# Side-chain changes at an antibody interface with immunity protein 35

The starting design was an antibody Fv modelled against immunity protein 35 of a polymorphic toxin system from Pseudonocardiaceae, lying across several target strands and a short helix. All structures were computed, and every statement about binding derives from a prediction rather than a measurement.

Target sequence: MTDEEREWVAEEAPRMFAVVERDPEFQVAAWGLAFEDSAQVVSEDGTVRMNLQGPESCLHLFRGSELMWLDDVPHVPAACLPDHQVRPG

Starting design: VH: QVQLVQSGAEVKKPGSSVKVSCKASGGSIRNHAHSWVRQAPGQGLEWMGWIAGLYGAFNYAQKFQGRVIITADESSNTAYMELNSLKSEDTAVYYCAKLASDYEGGDVDISDTYIDIWGQGTMVTVSS VL: DIVLTQTPLSLPVSLGDQASISCRSSQSVVSSHGDDMLHWYLQKPGQSPKLLIYKASNRYSGVPDRFSGSGSGTDFTLKISRVEAEDLGVYFCSQINRYGQITFGAGTKLELK

Folding the sequences together gives this model.
């Protein structure tokens, strides 16, 4: 896997977001990947999968929630790579 | 008041598919979320999945993942449940059921809802 | 996976009796909005289920006041103060989790002695 291949894949990656709720306390309700015409959303623990028309649909399905776009939040994975890929092992 | 009217009873062979319709009246399916629930003869209730057509959103119970397809057609005001690769243990009454909205705006908050209205049920018999 | 356990599974009564049905959940059914997401349905013979009580204690429109629901968290009770013939059938408790997944109790058959 070349550095150029990794960079290209990272640039093509769908945007990742969290669906967050603040009341009664701050928590993540779901995780999401945004595609051009859809969103793939999973429950916080990964056991439930939902296909949505778009990320904004979460705001209706989880009333009072907000979207947190994770490409706006610094992330340093244990492998020290700034991408959204799941680390092996 | 919203009413849900389902398609008629069906007799199917193992390995085939069934598609049950659920027509809404007294309201637009666009603003509803629907669950599908089945009941084998003499047994309890088993949830199959939900759809919220306005949001293009759906979710299936793990047991039916890969066999069930739940859709909604706004133009006909009708929801559908298709179950593929039928087995004899799929013999049941299949219900469509509307999820309630308790808050202003009429949208369904899937995290804070309940079934308020049931269709009359559709008997599907799978026999060789 | 939330499991709902109903007791008793069969409840023989005489008309005019008080009846009490329990539903216990394996986990809290309190929503992020503070509601107890536990609901009660009655299925009369040959009919679809009908909503009686939503969110633990709220009677649905048209449900007589002899039906009441109580409880919170994991322990819930449906009471019928004076059983009438039209109340006979199978009672189910149900919950919907934050992702719209539904589970049902096994049912309690309310029947004449």
């Amino acid at each position: 896997m070349t550095d150029e291949e990794r960079e290209w894949v990272a640039e093509e990656a769908p945007r990742m977001f969290a669906v967050v709720e603040r009341d009664p306390e701050f928590q993540v309700a779901a995780w999401g990947l945004a595609f051009e015409d859809s969103a793939q959303v999973v429950s916080e623990d990964g056991t439930v999968r939902m296909n949505l028309q778009g990320p904004e649909s979460c705001l209706h399905l989880f009333r009072g929630s907000e979207l947190m776009w994770l490409d706006d939040v610094p992330h340093v994975p244990a492998a020290c790579l700034p991408d959204h890929q799941v680390r092996p092992g | 008041q919203v009413q849900l009217v389902q398609s008629g009873a069906e007799v199917k062979k193992p390995g085939s598919s069934v598609k049950v319709s659920c027509k809404a009246s007294g309201g637009s399916i666009r603003n509803h979320a629907h669950s599908w629930v089945r009941q084998a003869p003499g047994q309890g209730l088993e949830w199959m999945g939900w759809i919220a057509g306005l949001y293009g959103a759906f979710n299936y119970a793990q047991k039916f993942q890969g066999r069930v397809i739940i859709t909604a057609d706004e133009s006909s005001n009708t929801a559908y449940m298709e179950l593929n690769s039928l087995k004899s243990e799929d013999t049941a009454v299949y219900y469509c059921a509307k999820l309630a909205s308790d808050y202003e705006g009429g949208d369904v908050d899937i995290s804070d809802t309940y079934i308020d209205i049931w269709g009359q049920g559709t008997m599907v018999t799978v026999s060789s | 996976d939330i499991v709902l356990t109903q007791t008793p599974l069969s409840l023989p009564v005489s008309l005019g009796d008080q009846a009490s049905i329990s539903c216990r959940s394996s986990q809290s059914v309190v929503s992020s909005h503070g509601d107890d997401m536990l609901h009660w349905y009655l299925q009369k013979p040959g009919q679809s289920p009908k909503l009686l009580i939503y969110k633990a204690s709220n009677r649905y429109s048209g449900v007589p006041d002899r039906f009441s629901g109580s409880g919170s968290g994991t322990d819930f009770t449906l009471k019928i103060s004076r059983v009438e013939a039209e109340d006979l059938g199978v009672y189910f408790c149900s919950q919907i989790n934050r992702y719209g997944q539904i589970t049902f109790g096994a049912g309690t058959k309310l029947e004449l002695k």

Residues are numbered sequentially along each chain. Binder residues are marked heavy or light, and unmarked residues belong to the target.

In CDR-H2, heavy Y55 and heavy F58 formed backbone hydrogen bonds with Q53 and N51, respectively. CDR-H3 followed the end of the helix into the adjoining loop, from H60 to R63. In CDR-L3, light R98 formed a salt bridge with E21, and light Y99 rested against A29, S43, V48 and F62.

## Round 1: light Y99->I

Following light Y99->I, the complex was predicted to be less stable, so the starting design remained the running best. Besides its packing, tyrosine had hydrogen-bonded to the backbones of A29 and E44. The variant could not be placed reliably, but a short, branched side chain may cover this broad patch less well than a ring.

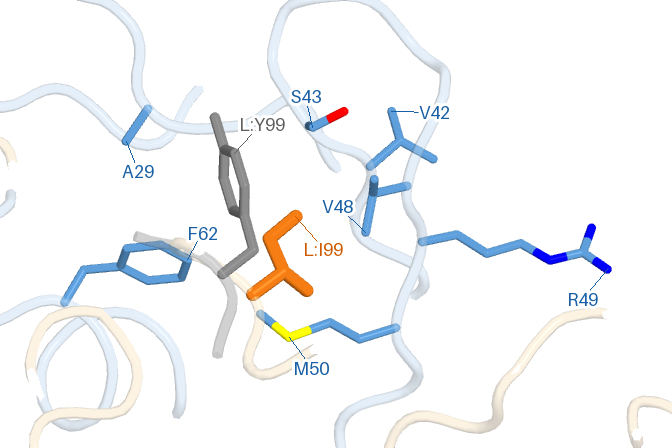
Light Y99->I near A29, V48 and F62, with the old side chain gray, the new one orange and target residues blue. Dashes in these pictures mark polar contacts in a single prediction; the description keeps to bonds found in a majority of the models.

## Round 2: heavy G56->Q and F58->W

For the variant with heavy G56->Q and F58->W, expected binding was about on par with the running best's, and neither change was kept. Glutamine lay against Q53, which glycine had only grazed. Tryptophan reproduced phenylalanine's backbone bond and packing with N51, suggesting that the larger ring had little to add.

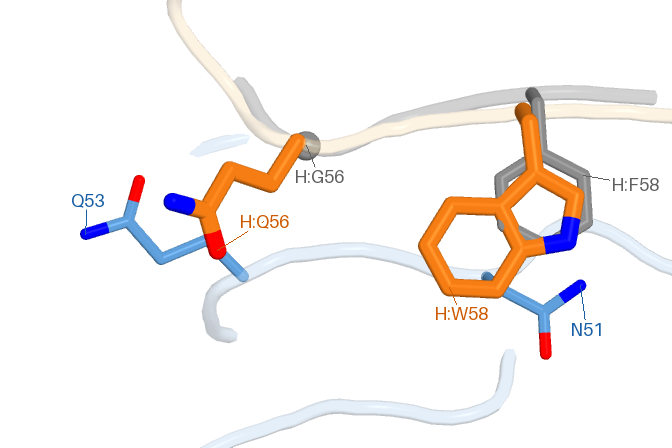
Heavy G56->Q and F58->W beside N51 and Q53.

## Round 3: heavy D109->F

With heavy D109->F, predicted affinity rose sharply, and the variant became the running best. Aspartate had formed a salt bridge with R63, whereas phenylalanine spread across H60, L61 and R63. Heavy S111 gained hydrogen bonds to the backbones of L61 and R63, and light H33 came against R63. Covering the helix end with a ring was apparently worth more than the charge pair.

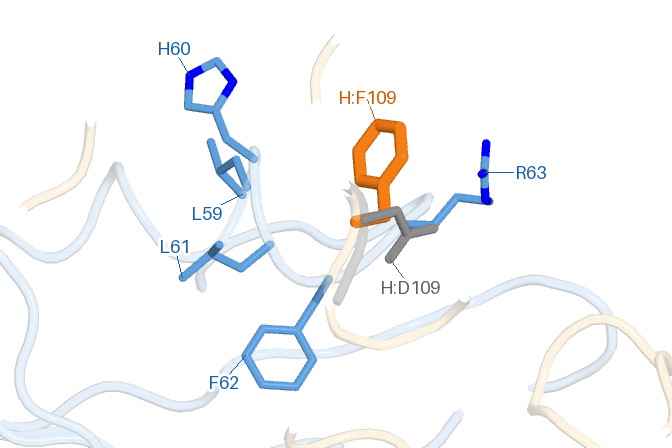
Heavy D109->F with H60, L61 and R63.

## Round 4: heavy F109->R

Modelled binding of the heavy F109->R variant was severely impaired, so phenylalanine stayed. No dependable pose emerged. Arginine probably sacrificed the ring's fit against H60, L61 and R63 while bringing a second positive charge near R63.

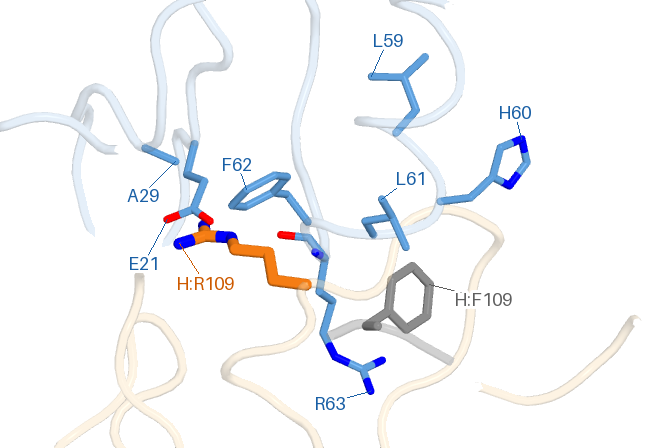
Heavy F109->R, overlaid on the earlier design's pose, with H60, L61 and R63.

## Round 5: heavy F109->D and light Q101->R

After heavy F109->D and light Q101->R, computed affinity was lower, and both were dropped. Of the ring's partners, aspartate retained only R63, while arginine touched T47 in place of glutamine's V48. The binder also shifted, and heavy Y55 lost its backbone bond with Q53. Removing the ring plausibly contributed, although the arginine's share could not be separated.

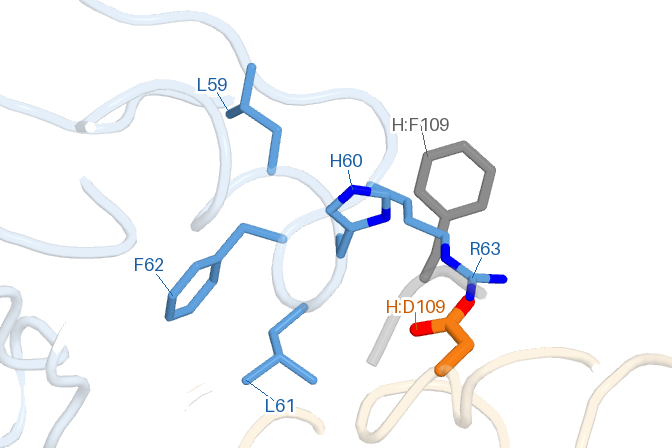
Heavy F109->D beside the target segment from L59 to R63.

## Round 6: heavy S111->F and light R98->Y

Predicted binding after heavy S111->F and light R98->Y was far worse than that of the running best, which stood. Serine had bonded to the backbones of L61 and R63, and arginine had paired with E21. The variant's placement was uncertain, so crowding by the phenylalanine and loss of the salt bridge are only possible explanations.

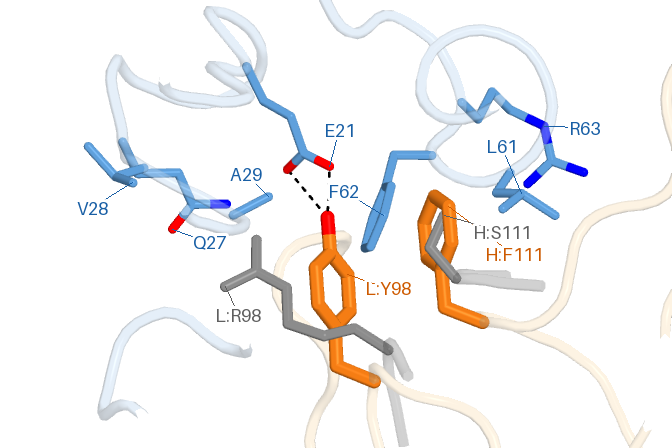
Heavy S111->F and light R98->Y with E21, L61, F62 and R63.

## Round 7: heavy Y55->N and F109->D, light H33->M

Following heavy Y55->N and F109->D with light H33->M, the modelled complex was much less stable, and the set was discarded. Both heavy-chain rings had lain against H60 and L61, and histidine had contacted R63. No trustworthy pose showed the new contacts, but stripping two rings from the helix was a likely cost.

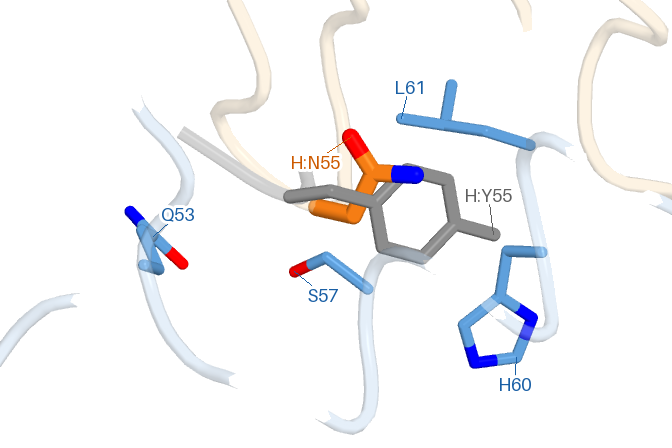
Heavy Y55->N with Q53, S57, H60 and L61.

## Round 8: heavy N59->F and F109->Q, light R98->Y

For the variant combining heavy N59->F and F109->Q with light R98->Y, binding was expected to be far weaker than the running best's, and nothing was retained. The new phenylalanine touched V48, R49 and M50 but lacked asparagine's bond to the R49 backbone. Glutamine scarcely reached the former ring's partners. Tyrosine replaced the E21 salt bridge with a hydrogen bond and met F62, which light Y99 no longer touched. The added packing seemingly could not offset these losses.

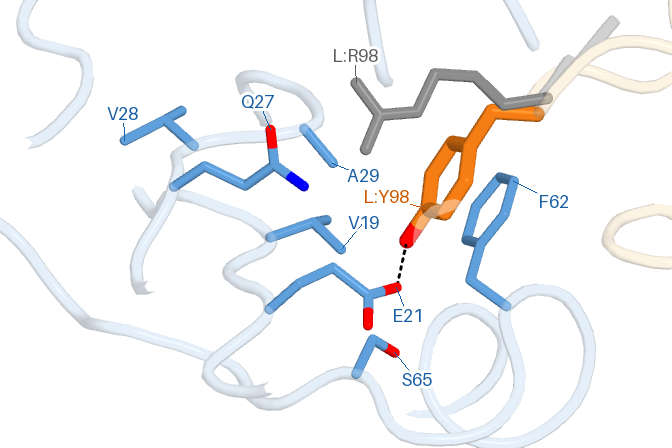
Light R98->Y with E21, A29 and F62.

## Round 9: heavy V108->A and D112->E, light S32->D

With heavy V108->A and D112->E plus light S32->D, predicted affinity fell, leaving the running best in place. Alanine, like valine, made little contact, and glutamate preserved the salt bridge to R63. Serine's hydrogen bond to E21, however, gave way to an aspartate near that same acid. Repulsion may have contributed, as may the loss of backbone bonds from heavy S111 to L61 and from light H33 to R63.

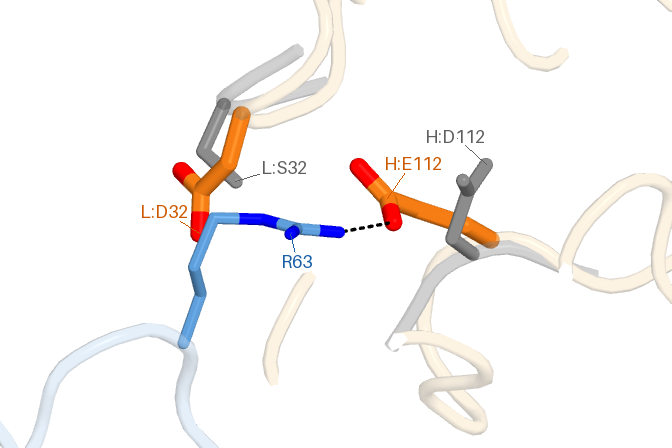
Light S32->D and heavy D112->E with R63, the old binder overlaid on the new pose.

## Round 10: heavy Y55->W and F109->Y, light Y99->F

In predicted binding, the variant with heavy Y55->W and F109->Y plus light Y99->F was essentially unchanged, and it was not adopted. Heavy W55 kept the backbone bonds but lost L61, while heavy Y109 added F62 and a backbone bond with H60. Light F99 still covered its hydrophobic patch without tyrosine's hydrogen bonds. These sites appeared to tolerate other rings, though gains and losses may have cancelled.

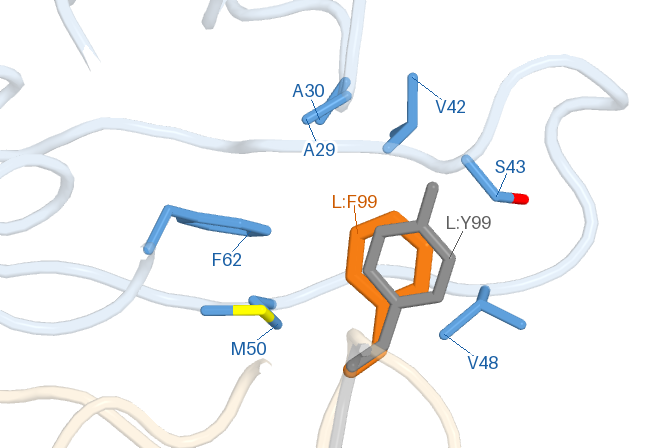
Light Y99->F among A30, S43, V48, M50 and F62.

## Round 11: heavy N59->S and light Y99->W

After heavy N59->S and light Y99->W, computed affinity was higher, and both entered the running best. Serine preserved asparagine's bond to the R49 backbone and its contact with M50. Tryptophan gave up tyrosine's hydrogen bonds but extended the packing to A29 and A30. Nearby, heavy I110 gained F62, while heavy S111 lost its hold on L61 and F62. Broader nonpolar coverage is a plausible explanation, although neither change was tested alone.

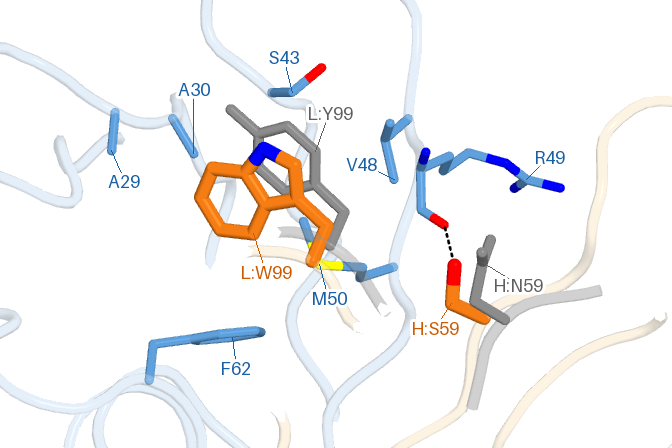
Light Y99->W and heavy N59->S with A29, A30, R49, M50 and F62.

## Round 12: heavy F58->L, S59->R and D107->N

Modelled binding after heavy F58->L, S59->R and D107->N was much worse than that of the running best, and all were rejected. Asparagine maintained the hydrogen bond to H60. Leucine, however, lost the backbone bond and packing with N51, and arginine touched V48 instead of R49 and M50. The damage probably arose from loosening CDR-H2 along this strand.

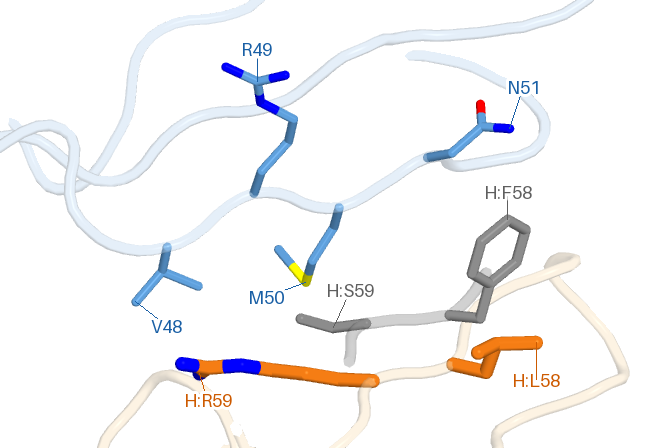
Heavy F58->L and S59->R beside V48, R49, M50 and N51.

## Round 13: heavy D107->Y and I110->M, light R98->N

Following heavy D107->Y and I110->M with light R98->N, the complex was predicted to be far less stable, and the running best stood. Methionine kept isoleucine's contacts with L61 and F62. Tyrosine leaned on H60 without aspartate's hydrogen bond, heavy V108 lost its backbone bond to H60, and asparagine abandoned the E21 salt bridge. These polar losses together offered the likeliest explanation.

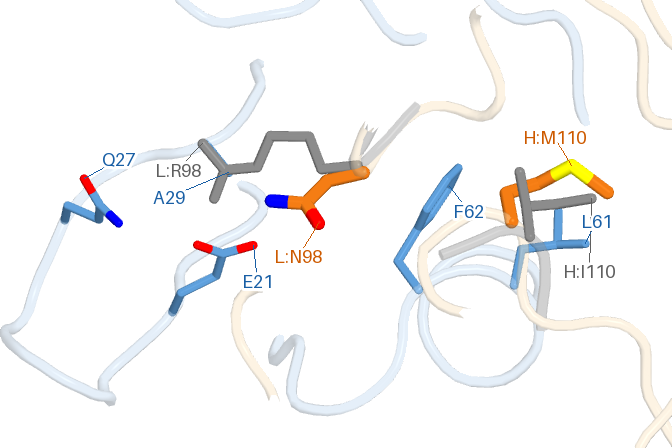
Heavy I110->M and light R98->N with E21, L61 and F62.

## Round 14: heavy S111->G and D112->E, light S32->N

For the variant with heavy S111->G and D112->E plus light S32->N, expected binding was stronger than the running best's, and all three were carried forward. Asparagine hydrogen-bonded to E21, whereas light S32 had by then only brushed D23 and P24. Glutamate kept the R63 salt bridge and added packing there. Glycine surrendered a bond to the R63 backbone, while heavy G56 gained one with Q53. A neutral donor probably suits E21 better than the aspartate of round 9, but no single change can take the credit.

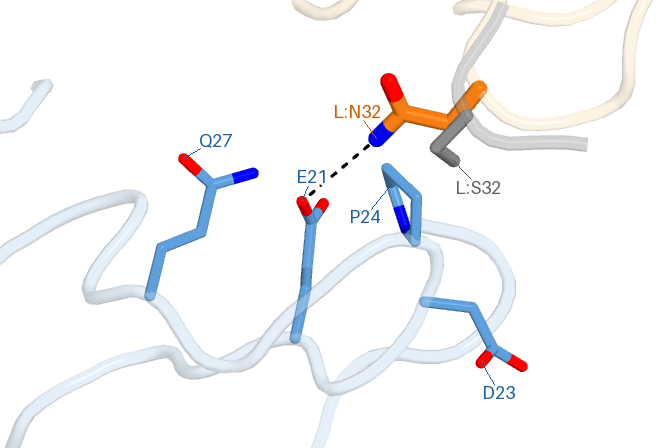
Light S32->N with E21, D23, P24 and Q27.

## Round 15: heavy F58->R and E112->I

With heavy F58->R and E112->I, predicted affinity fell steeply, and neither was kept. Arginine retained the backbone bond with N51 but not the ring's packing. Isoleucine could not pair with R63, although heavy D102 took up a salt bridge there. Heavy D107 and heavy V108 also lost their bonds to H60, suggesting a wider disturbance of CDR-H3.

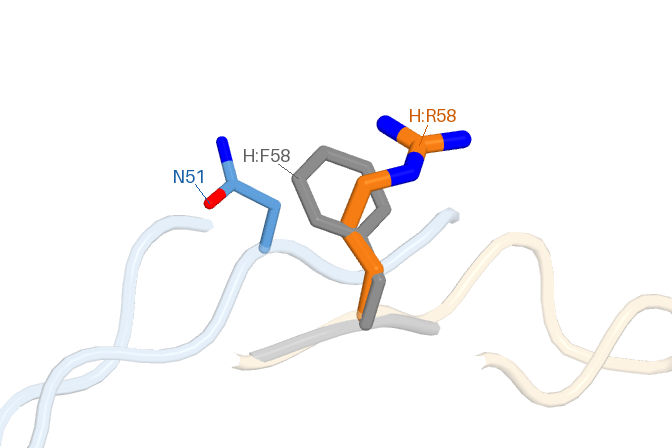
Heavy F58->R beside N51.

## The resulting design and the target's preferences

The best design overall came from round 14, with predicted binding far better than at the start. It carried heavy N59->S, D109->F, S111->G and D112->E, together with light S32->N and Y99->W.

Final design: VH: QVQLVQSGAEVKKPGSSVKVSCKASGGSIRNHAHSWVRQAPGQGLEWMGWIAGLYGAFSYAQKFQGRVIITADESSNTAYMELNSLKSEDTAVYYCAKLASDYEGGDVFIGETYIDIWGQGTMVTVSS VL: DIVLTQTPLSLPVSLGDQASISCRSSQSVVSNHGDDMLHWYLQKPGQSPKLLIYKASNRYSGVPDRFSGSGSGTDFTLKISRVEAEDLGVYFCSQINRWGQITFGAGTKLELK

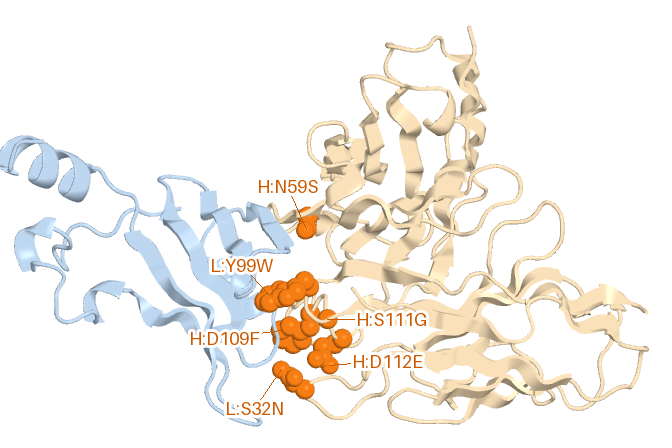
The whole final complex, with the target pale blue, the binder pale orange and side chains that differ from the start as orange spheres.

The predictions most clearly favored an aromatic ring at heavy 109, spanning H60 to R63, where phenylalanine gave the only gain traced to a single change. They also favored a broad ring at light 99, over A29, V48, M50 and F62.

Evidence from combined changes was less direct. It favored rings at heavy 55 and heavy 58 with their backbone bonds intact, and a small polar residue at heavy 59 to reach the R49 backbone. Around these, it favored a hydrogen-bond partner for H60 at heavy 107, an acid facing R63 at heavy 112, and arginine at light 98 with a neutral donor at light 32, both facing E21.

The predictions disfavored trading the interface rings for charged or smaller nonaromatic side chains. Variants that put bulk at heavy 59 or heavy 111, removed the E21 salt bridge, or set an acid beside E21 also fared poorly.